A lone histidine sits amid the alanines of a helix in the target, the transcription regulator PadR N-terminal domain-containing protein, and the nanobody described here is modelled against that helix. Every structure and binding outcome below comes from computation, not from experiment.

Target sequence: MISADAIRGYIDLIVLSLLKRQPSYAYDLAKTITEVSDGEYTIKQTTLYTALKRLESAGLAASYAGVSDSGKSRTYYRLTSEGTAHLAAKVSEWEDTKTLIDRFAKGAH

Starting nanobody: EVQLVESGGGLVQAGGSLRLSCAASGFTLSSYLNTWYRQAPGKEREWVAAITSRGNTVYADSVKGRFTISRDNSKNTVYLQMNSLKPEDTAVYYCNVVDIRDISNRIKYWGQGTQVTVSS

The predicted pose of the binder on its target:
């Protein structure tokens, strides 16, 4: 069970990681987040749109017009080169954070 | 005082090599994402390469396989080894630091730049 506060700081990492796999549009990203988390996390549409706009404004993602597999016009997002570097740094930060917290959490019962 | 100082630029023949350095003072480079950008005359600034606090590296497609970014934490210095240089690599090269925690103002510090000129 994952709290909303625990996941909030990692939404950008999650979205960028999925864009690294392939360009995608918001509906597909939300569906994929639910699937990859085995239903443990379903992102609100407003939260996802806010994250995509933030990432685009920062130059970490770029949008373009595309056609989905169902033939519907969609706004796609792709990872930029700066976004790739940012994602690598966020993953590194997460790994360091996990290692640090584990040092204190081990044996605390 | 916070400073980033690039050096190592110059004139080189196509196919040659240069090593750029970016020395930081007033803060610890490895606390940030360290990046190189370049800007050719009349063109927009172009991201080139980055190295994370853990040493992971990412490159623009145009330089991948030719350029290598590295960092010496004991000297608080990041490097860009540029091999197989082409005239299209001619630009002012800037190092900067990126605070990934401040997405609205990611780039904290810029160096003044070092000129690289690759003659045909």

Numbering runs sequentially along each chain and follows no antibody scheme. In the starting model, the nanobody's framework, CDR1 and CDR2 follow the target helix from S81 to D96. CDR3 covers the histidine, H86, and reaches the target's R54, A58 and L60. Each variant is made from the best design so far, the incumbent, and compared with it.

## Variant 1: L29→F

L29, in the binder's CDR1, has no lasting contact with the target. The model flags L29→F as probably indistinguishable from the incumbent in affinity. The phenylalanine also stays clear of the target, which may explain the tie, although the binder's I103 trades target A58 and L60 for H86. The starting design remains the incumbent.

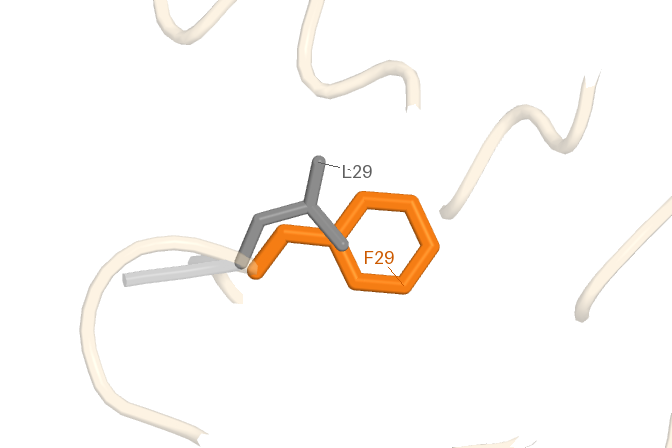
L29→F, with no target residue near enough to draw; close-ups show the old side chain in gray, the new in orange and target residues in blue. The close-ups each come from a single predicted structure, whose polar contacts are dashed; a bond that most other predictions lack is treated as absent in the text.

## Variant 2: I103→L

I103, in CDR3, rests against target R54, A58 and L60. Where I103→L is made, predicted affinity is preserved. Leucine keeps only the contact with target R54, which suggests that this patch does not demand isoleucine's exact shape. The substitution is not kept.

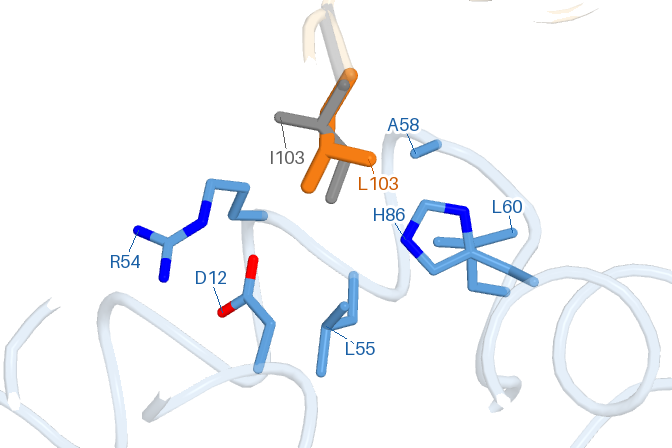
I103→L beside target D12, R54, L55, A58, L60 and H86.

## Variant 3: R54→K

The binder's own R54, in CDR2, lies against target S92 and forms salt bridges with E95 and D96. Computed affinity after R54→K stands level with the incumbent's. Lysine loses E95 but keeps S92 and the bridge to D96, so a positive charge near D96 may be enough. Arginine stays.

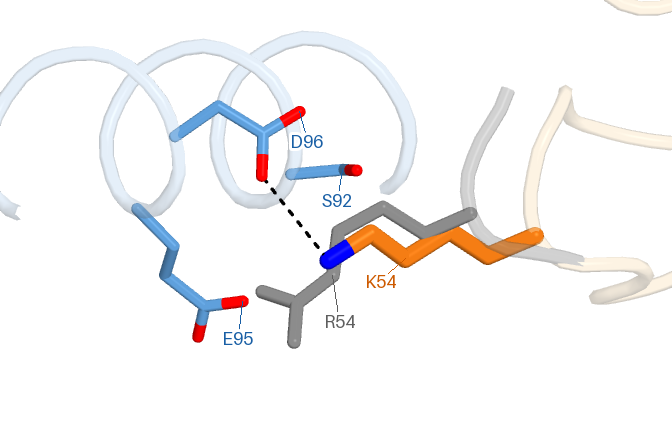
Binder R54→K with target S92, E95 and D96.

## Variant 4: L33→Y and R101→T

L33, in CDR1, covers target A85 and A89, while R101, in CDR3, pairs with target E93. The variant is flagged as probably far looser than the incumbent and is dropped. The model cannot place it reliably. Tyrosine may be too large against the alanines, and threonine cannot form the salt bridge, but these effects cannot be separated.

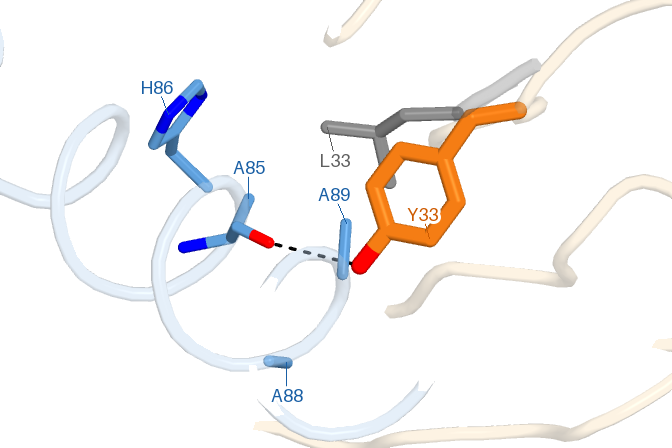
L33→Y near target A85, H86, A88 and A89.

## Variant 5: S53→N and I100→R

S53, in CDR2, only grazes target S92 and D96, whereas I100, in CDR3, nestles among H86, A89, K90 and E93. With both substitutions, predicted affinity falls, and neither is kept. No dependable binding geometry emerges. A long, positive side chain near target K90 is a plausible cause, though S53→N may contribute.

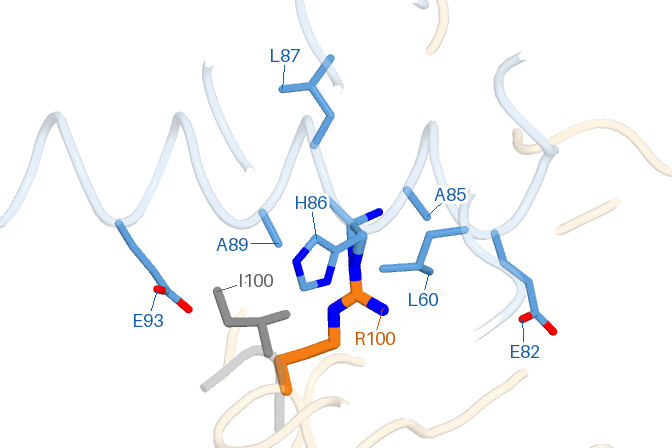
I100→R with target residues including H86, A89 and E93.

## Variant 6: S53→Q and I103→V

S53 sits at the fringe of target S92 and D96, and I103 contacts target R54, A58 and L60. Modelled affinity after this pair is on a par with the incumbent's. Q53 brushes target A89, S92 and E93, and V103 retains only target R54. The binder's R54 gains a backbone hydrogen bond with target S92. Both positions appear to have some latitude, and the incumbent stands.

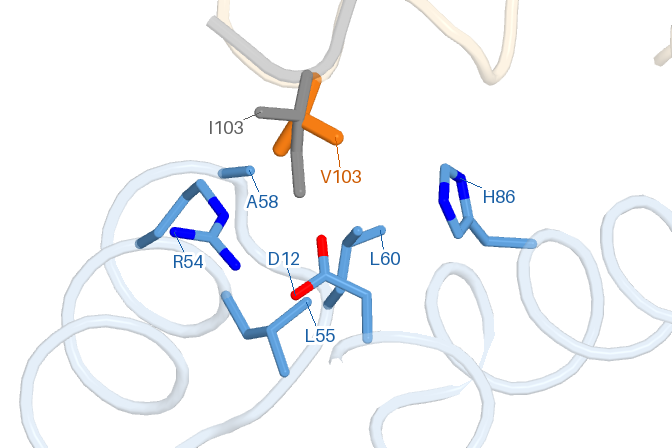
I103→V facing target R54, L55, A58 and L60.

## Variant 7: R106→H

R106, in CDR3, leans on target L60. The prediction for R106→H is binding much like the incumbent's. Histidine meets target A58 instead. Elsewhere, the binder's Y37 loses its hydrogen bond to target E82, and W47 exchanges E82 for T84. Gains and losses may offset each other, and the variant is set aside.

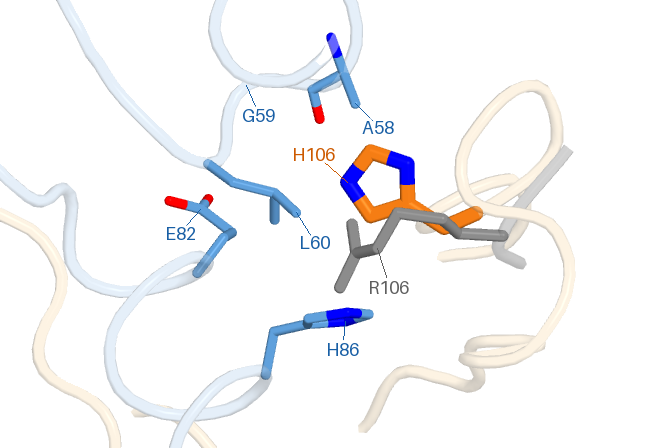
R106→H near target A58, G59, L60, E82 and H86.

## Variant 8: V58→W and I100→H

V58, in CDR2, lies over target T84 and A85, and I100 touches H86, A89, K90 and E93. Where both are replaced, expected affinity drops steeply, and the pair is discarded. The model settles on no clear arrangement. Tryptophan may crowd the helix, or a polar ring may fit poorly in isoleucine's place, or both.

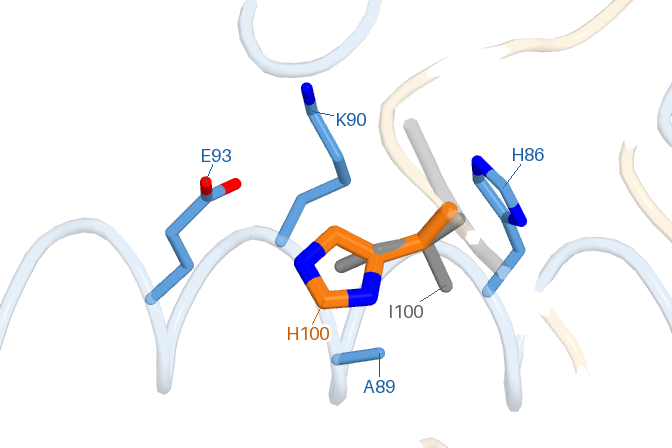
I100→H among target H86, A89, K90 and E93.

## Variant 9: L33→I

L33 supplies CDR1's contact with target A85 and A89. Predicted affinity after L33→I matches the incumbent's. Isoleucine covers the same alanines, as suits a nonpolar side chain of equal size. The salt bridge from binder R101 to target E93 disappears at no evident cost, so it is probably dispensable. Leucine stays.

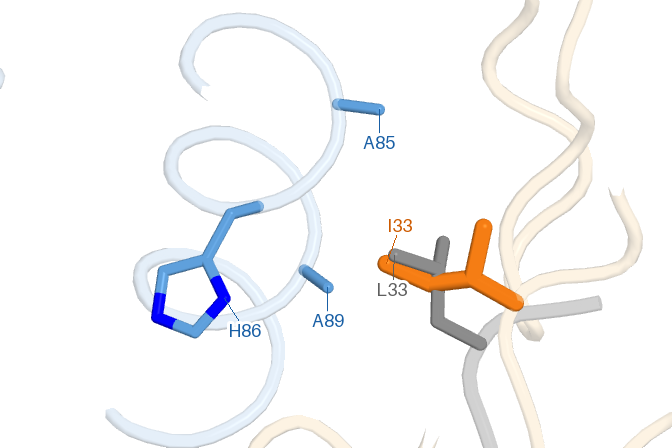
L33→I against target A85, H86 and A89.

## Variant 10: A50→W and I100→H

A50, in CDR2, just reaches target A85, while I100 sits against H86, A89, K90 and E93. The model marks this variant as probably much weaker than the incumbent, and it is not retained. Its placement is uncertain. There may be little room for tryptophan so near the helix, but I100→H, shared with variant 8, is an equally plausible cause.

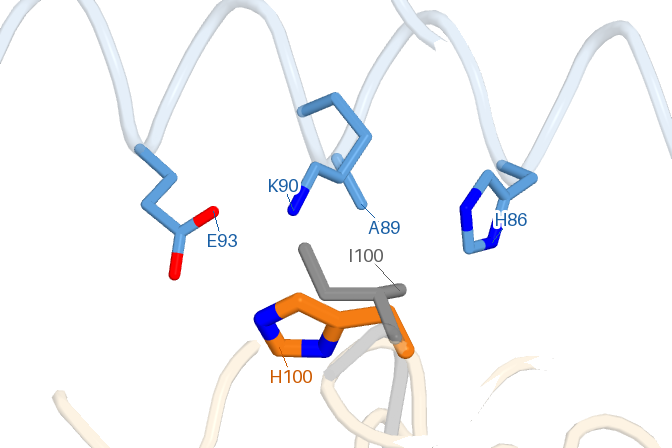
I100→H and the neighbouring target residues H86, A89, K90 and E93.

## Variant 11: R101→K and I103→K

R101 bridges to target E93, and I103 occupies the patch of target R54, A58 and L60. With lysine at both positions, computed affinity declines. K101 only skims E93, and K103 only skims target R8 and R54. The binder shifts, losing contacts along the helix. A positive charge near those arginines may be unfavorable, although neither substitution is isolated. The incumbent is unchanged.

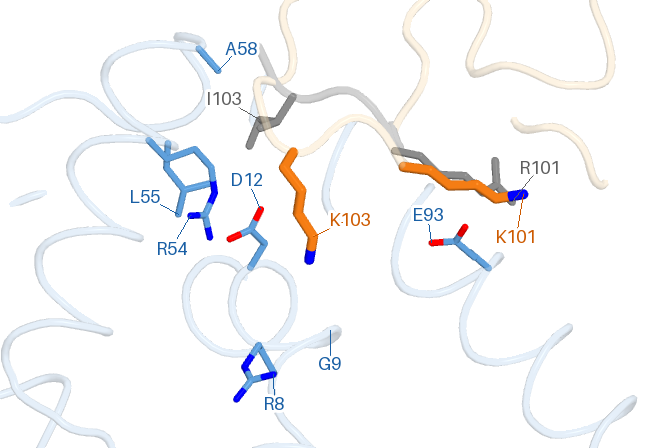
R101→K and I103→K with target residues including R8, R54, A58 and E93.

## Variant 12: D102→N

D102, in CDR3, makes no persistent contact with the target. Predicted affinity after D102→N stands above the incumbent's, and this variant takes over.

Asparagine makes no such contact either, but the binder moves. Its N56 gains a hydrogen bond to target D96, W47 reaches T84 and V58 reaches A88. Meanwhile L33 leaves target A85, W47 leaves S81, and Y37 loses its hydrogen bond to E82. Removing the negative charge may alter the loop's preferred shape or ease the approach to an acidic helix.

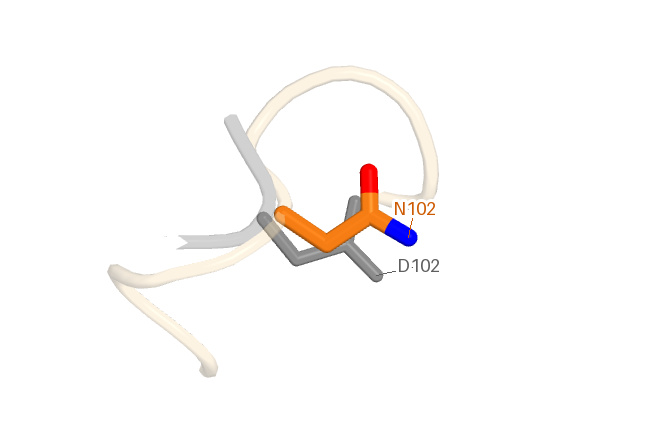
D102→N, with no target residue close enough to be shown.

## Variant 13: L29→I

In the incumbent, which now carries N102, L29 of CDR1 still lies away from the target. L29→I is flagged as probably tighter and is carried forward. Isoleucine also stays out of the interface, although the binder's T52 gains contact with target A89. The effect is presumably indirect, and the contacts do little to explain it.

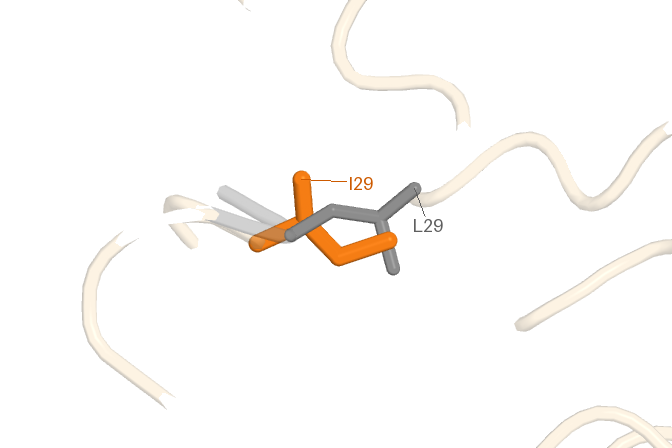
L29→I, with no target residue within drawing range.

## Variant 14: I103→N

I103 now contacts target R54, L55, A58 and L60. Where I103→N is made, modelled affinity falls. Asparagine abandons this patch and touches target D12 instead. Since leucine and valine are tolerated in the starting design, the position seems to need nonpolar character more than a particular shape. Isoleucine stays.

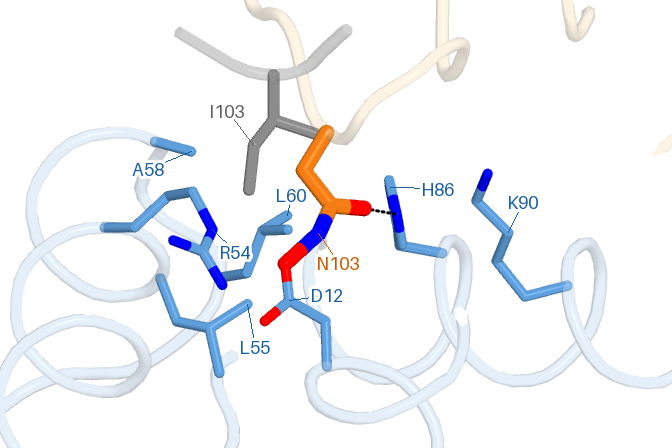
I103→N with target residues including D12, R54, L55, A58 and L60.

## Variant 15: I100→H and I103→Q

I100 now rests on target H86 and K90, with a backbone hydrogen bond to K90, while I103 covers target R54, L55, A58 and L60. Expected affinity after this pair stands far below the incumbent's, and both are dropped. The model finds no trustworthy complex. Making both CDR3 contacts polar probably removes useful hydrophobic burial, though their separate shares are unknown.

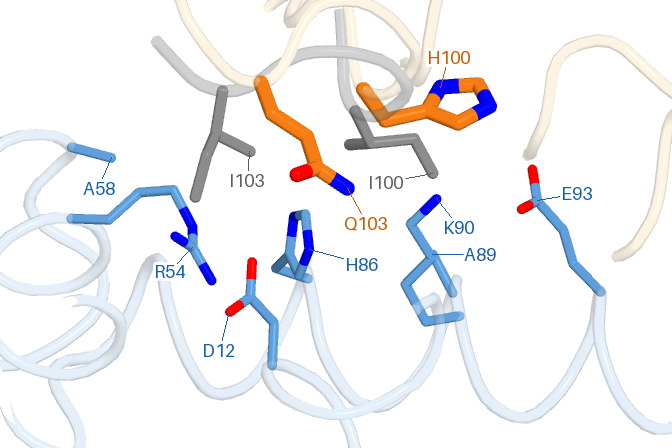
I100→H and I103→Q laid onto the earlier design's pose, with target residues including R54, A58, H86 and K90.

## Variant 16: V58→Y

In the incumbent, V58 of CDR2 touches target A88. The model flags V58→Y as probably far looser, and it is not kept. Tyrosine retains A88 and adds contact and a hydrogen bond with target S92. However, the binder's W47 loses A88, and I100 loses its backbone hydrogen bond to K90. The ring may disturb the binder's seating more than the new contacts can repay.

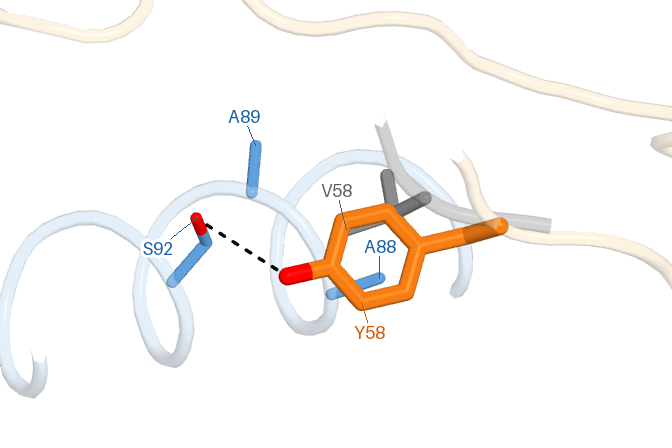
V58→Y over target A88, A89 and S92.

## Variant 17: V58→F

V58, resting on target A88, is replaced by a ring without the hydroxyl. Where V58→F is made, predicted affinity falls, though less sharply than with tyrosine. Phenylalanine reaches target A88 and S92, and the same losses recur at the binder's W47 and I100. This points to the bulky ring as the shared problem, with the hydroxyl perhaps adding to it. The incumbent holds.

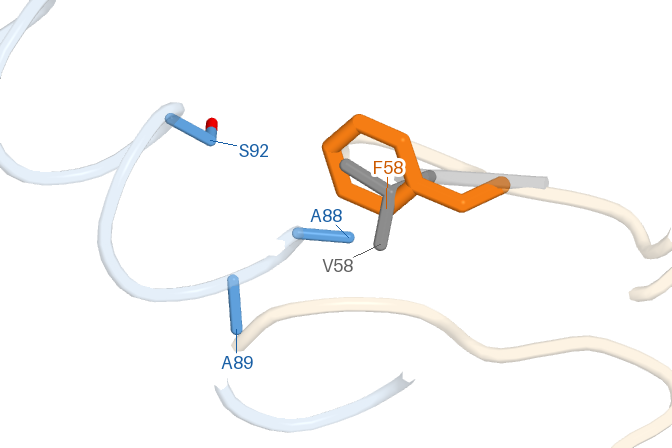
V58→F over target A88, A89 and S92.

## Variant 18: V58→L and I107→L

V58 contacts target A88, whereas I107, in CDR3, has no regular contact with the target. Computed affinity after both substitutions exceeds the incumbent's, and both are carried forward.

L58 spans target A88, A89 and S92, while the binder's T52 loosens its hold on A89. The losses seen with the rings do not appear, so a flexible aliphatic side chain may suit this shallow surface better. L107 remains out of contact, but an indirect contribution cannot be excluded.

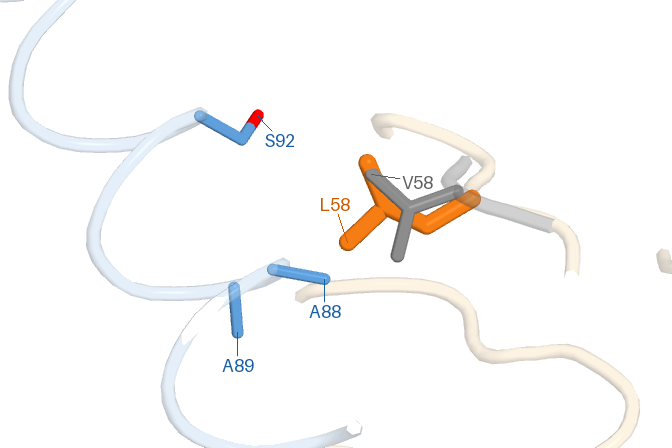
V58→L over target A88, A89 and S92.

## Variant 19: T52→Y and N56→S

In CDR2, T52 now only grazes target A89, and N56 hydrogen-bonds to S92 and D96. The pair is flagged as probably much looser than the incumbent and is discarded. No reliable placement is found. Serine may be too short to keep those hydrogen bonds, and tyrosine may crowd the helix; either could account for the loss.

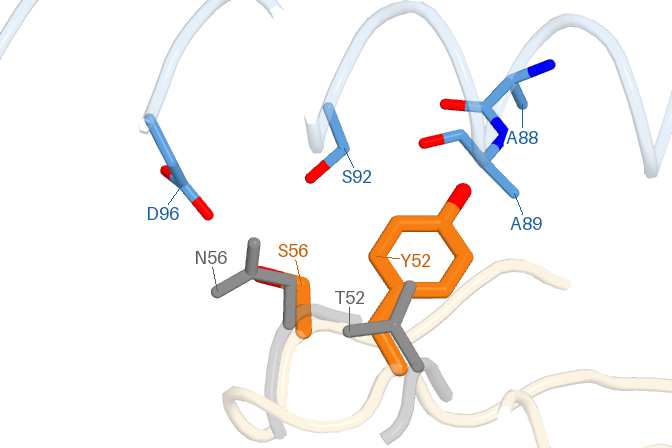
T52→Y and N56→S near target A88, A89, S92 and D96.

## The resulting design

The best design overall is variant 18, which combines L29→I, V58→L, D102→N and I107→L. It is predicted to bind far better than the starting nanobody, and its interface is modelled with confidence. Of the changed positions, only 58 touches the target.

Final sequence: EVQLVESGGGLVQAGGSLRLSCAASGFTISSYLNTWYRQAPGKEREWVAAITSRGNTLYADSVKGRFTISRDNSKNTVYLQMNSLKPEDTAVYYCNVVDIRNISNRLKYWGQGTQVTVSS

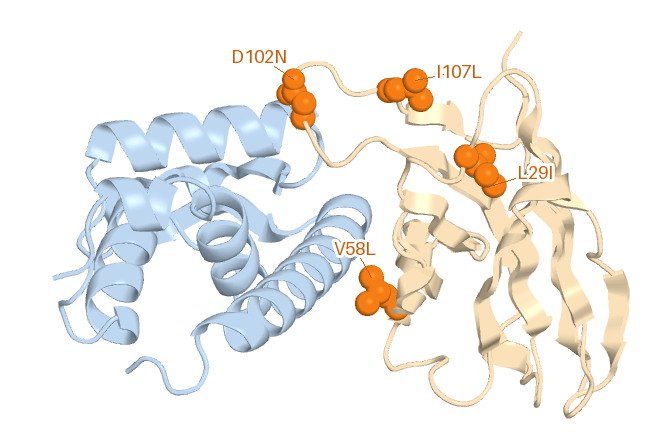
The final complex, with the target in pale blue, the binder in pale orange and the side chains that differ from the start as orange spheres.

## What the target favors

The predictions favor nonpolar cover for the target's A85, A88 and A89, supplied by the binder's L33, W47 and L58. Leucine or isoleucine serves at position 33. In CDR3, they favor keeping I100 against target H86 and K90, and an aliphatic residue at 103 against target R54, A58 and L60.

Polar contacts secure the ends of the modelled interface. Target D96 pairs with a positive side chain at binder position 54 and, along with S92, hydrogen-bonds to N56. At the other end, target E82 forms a salt bridge with the binder's K108 and lies against Y37 and W110, although these framework and flanking positions are untested. Away from direct contact, the predictions prefer asparagine to aspartate at binder position 102, and isoleucine to leucine at 29.

The predictions argue against aromatic rings at binder position 58 and polar side chains at 103. They also caution against large rings at 33, 50 and 52 and against histidine or arginine at 100, though each of these appears only alongside another substitution.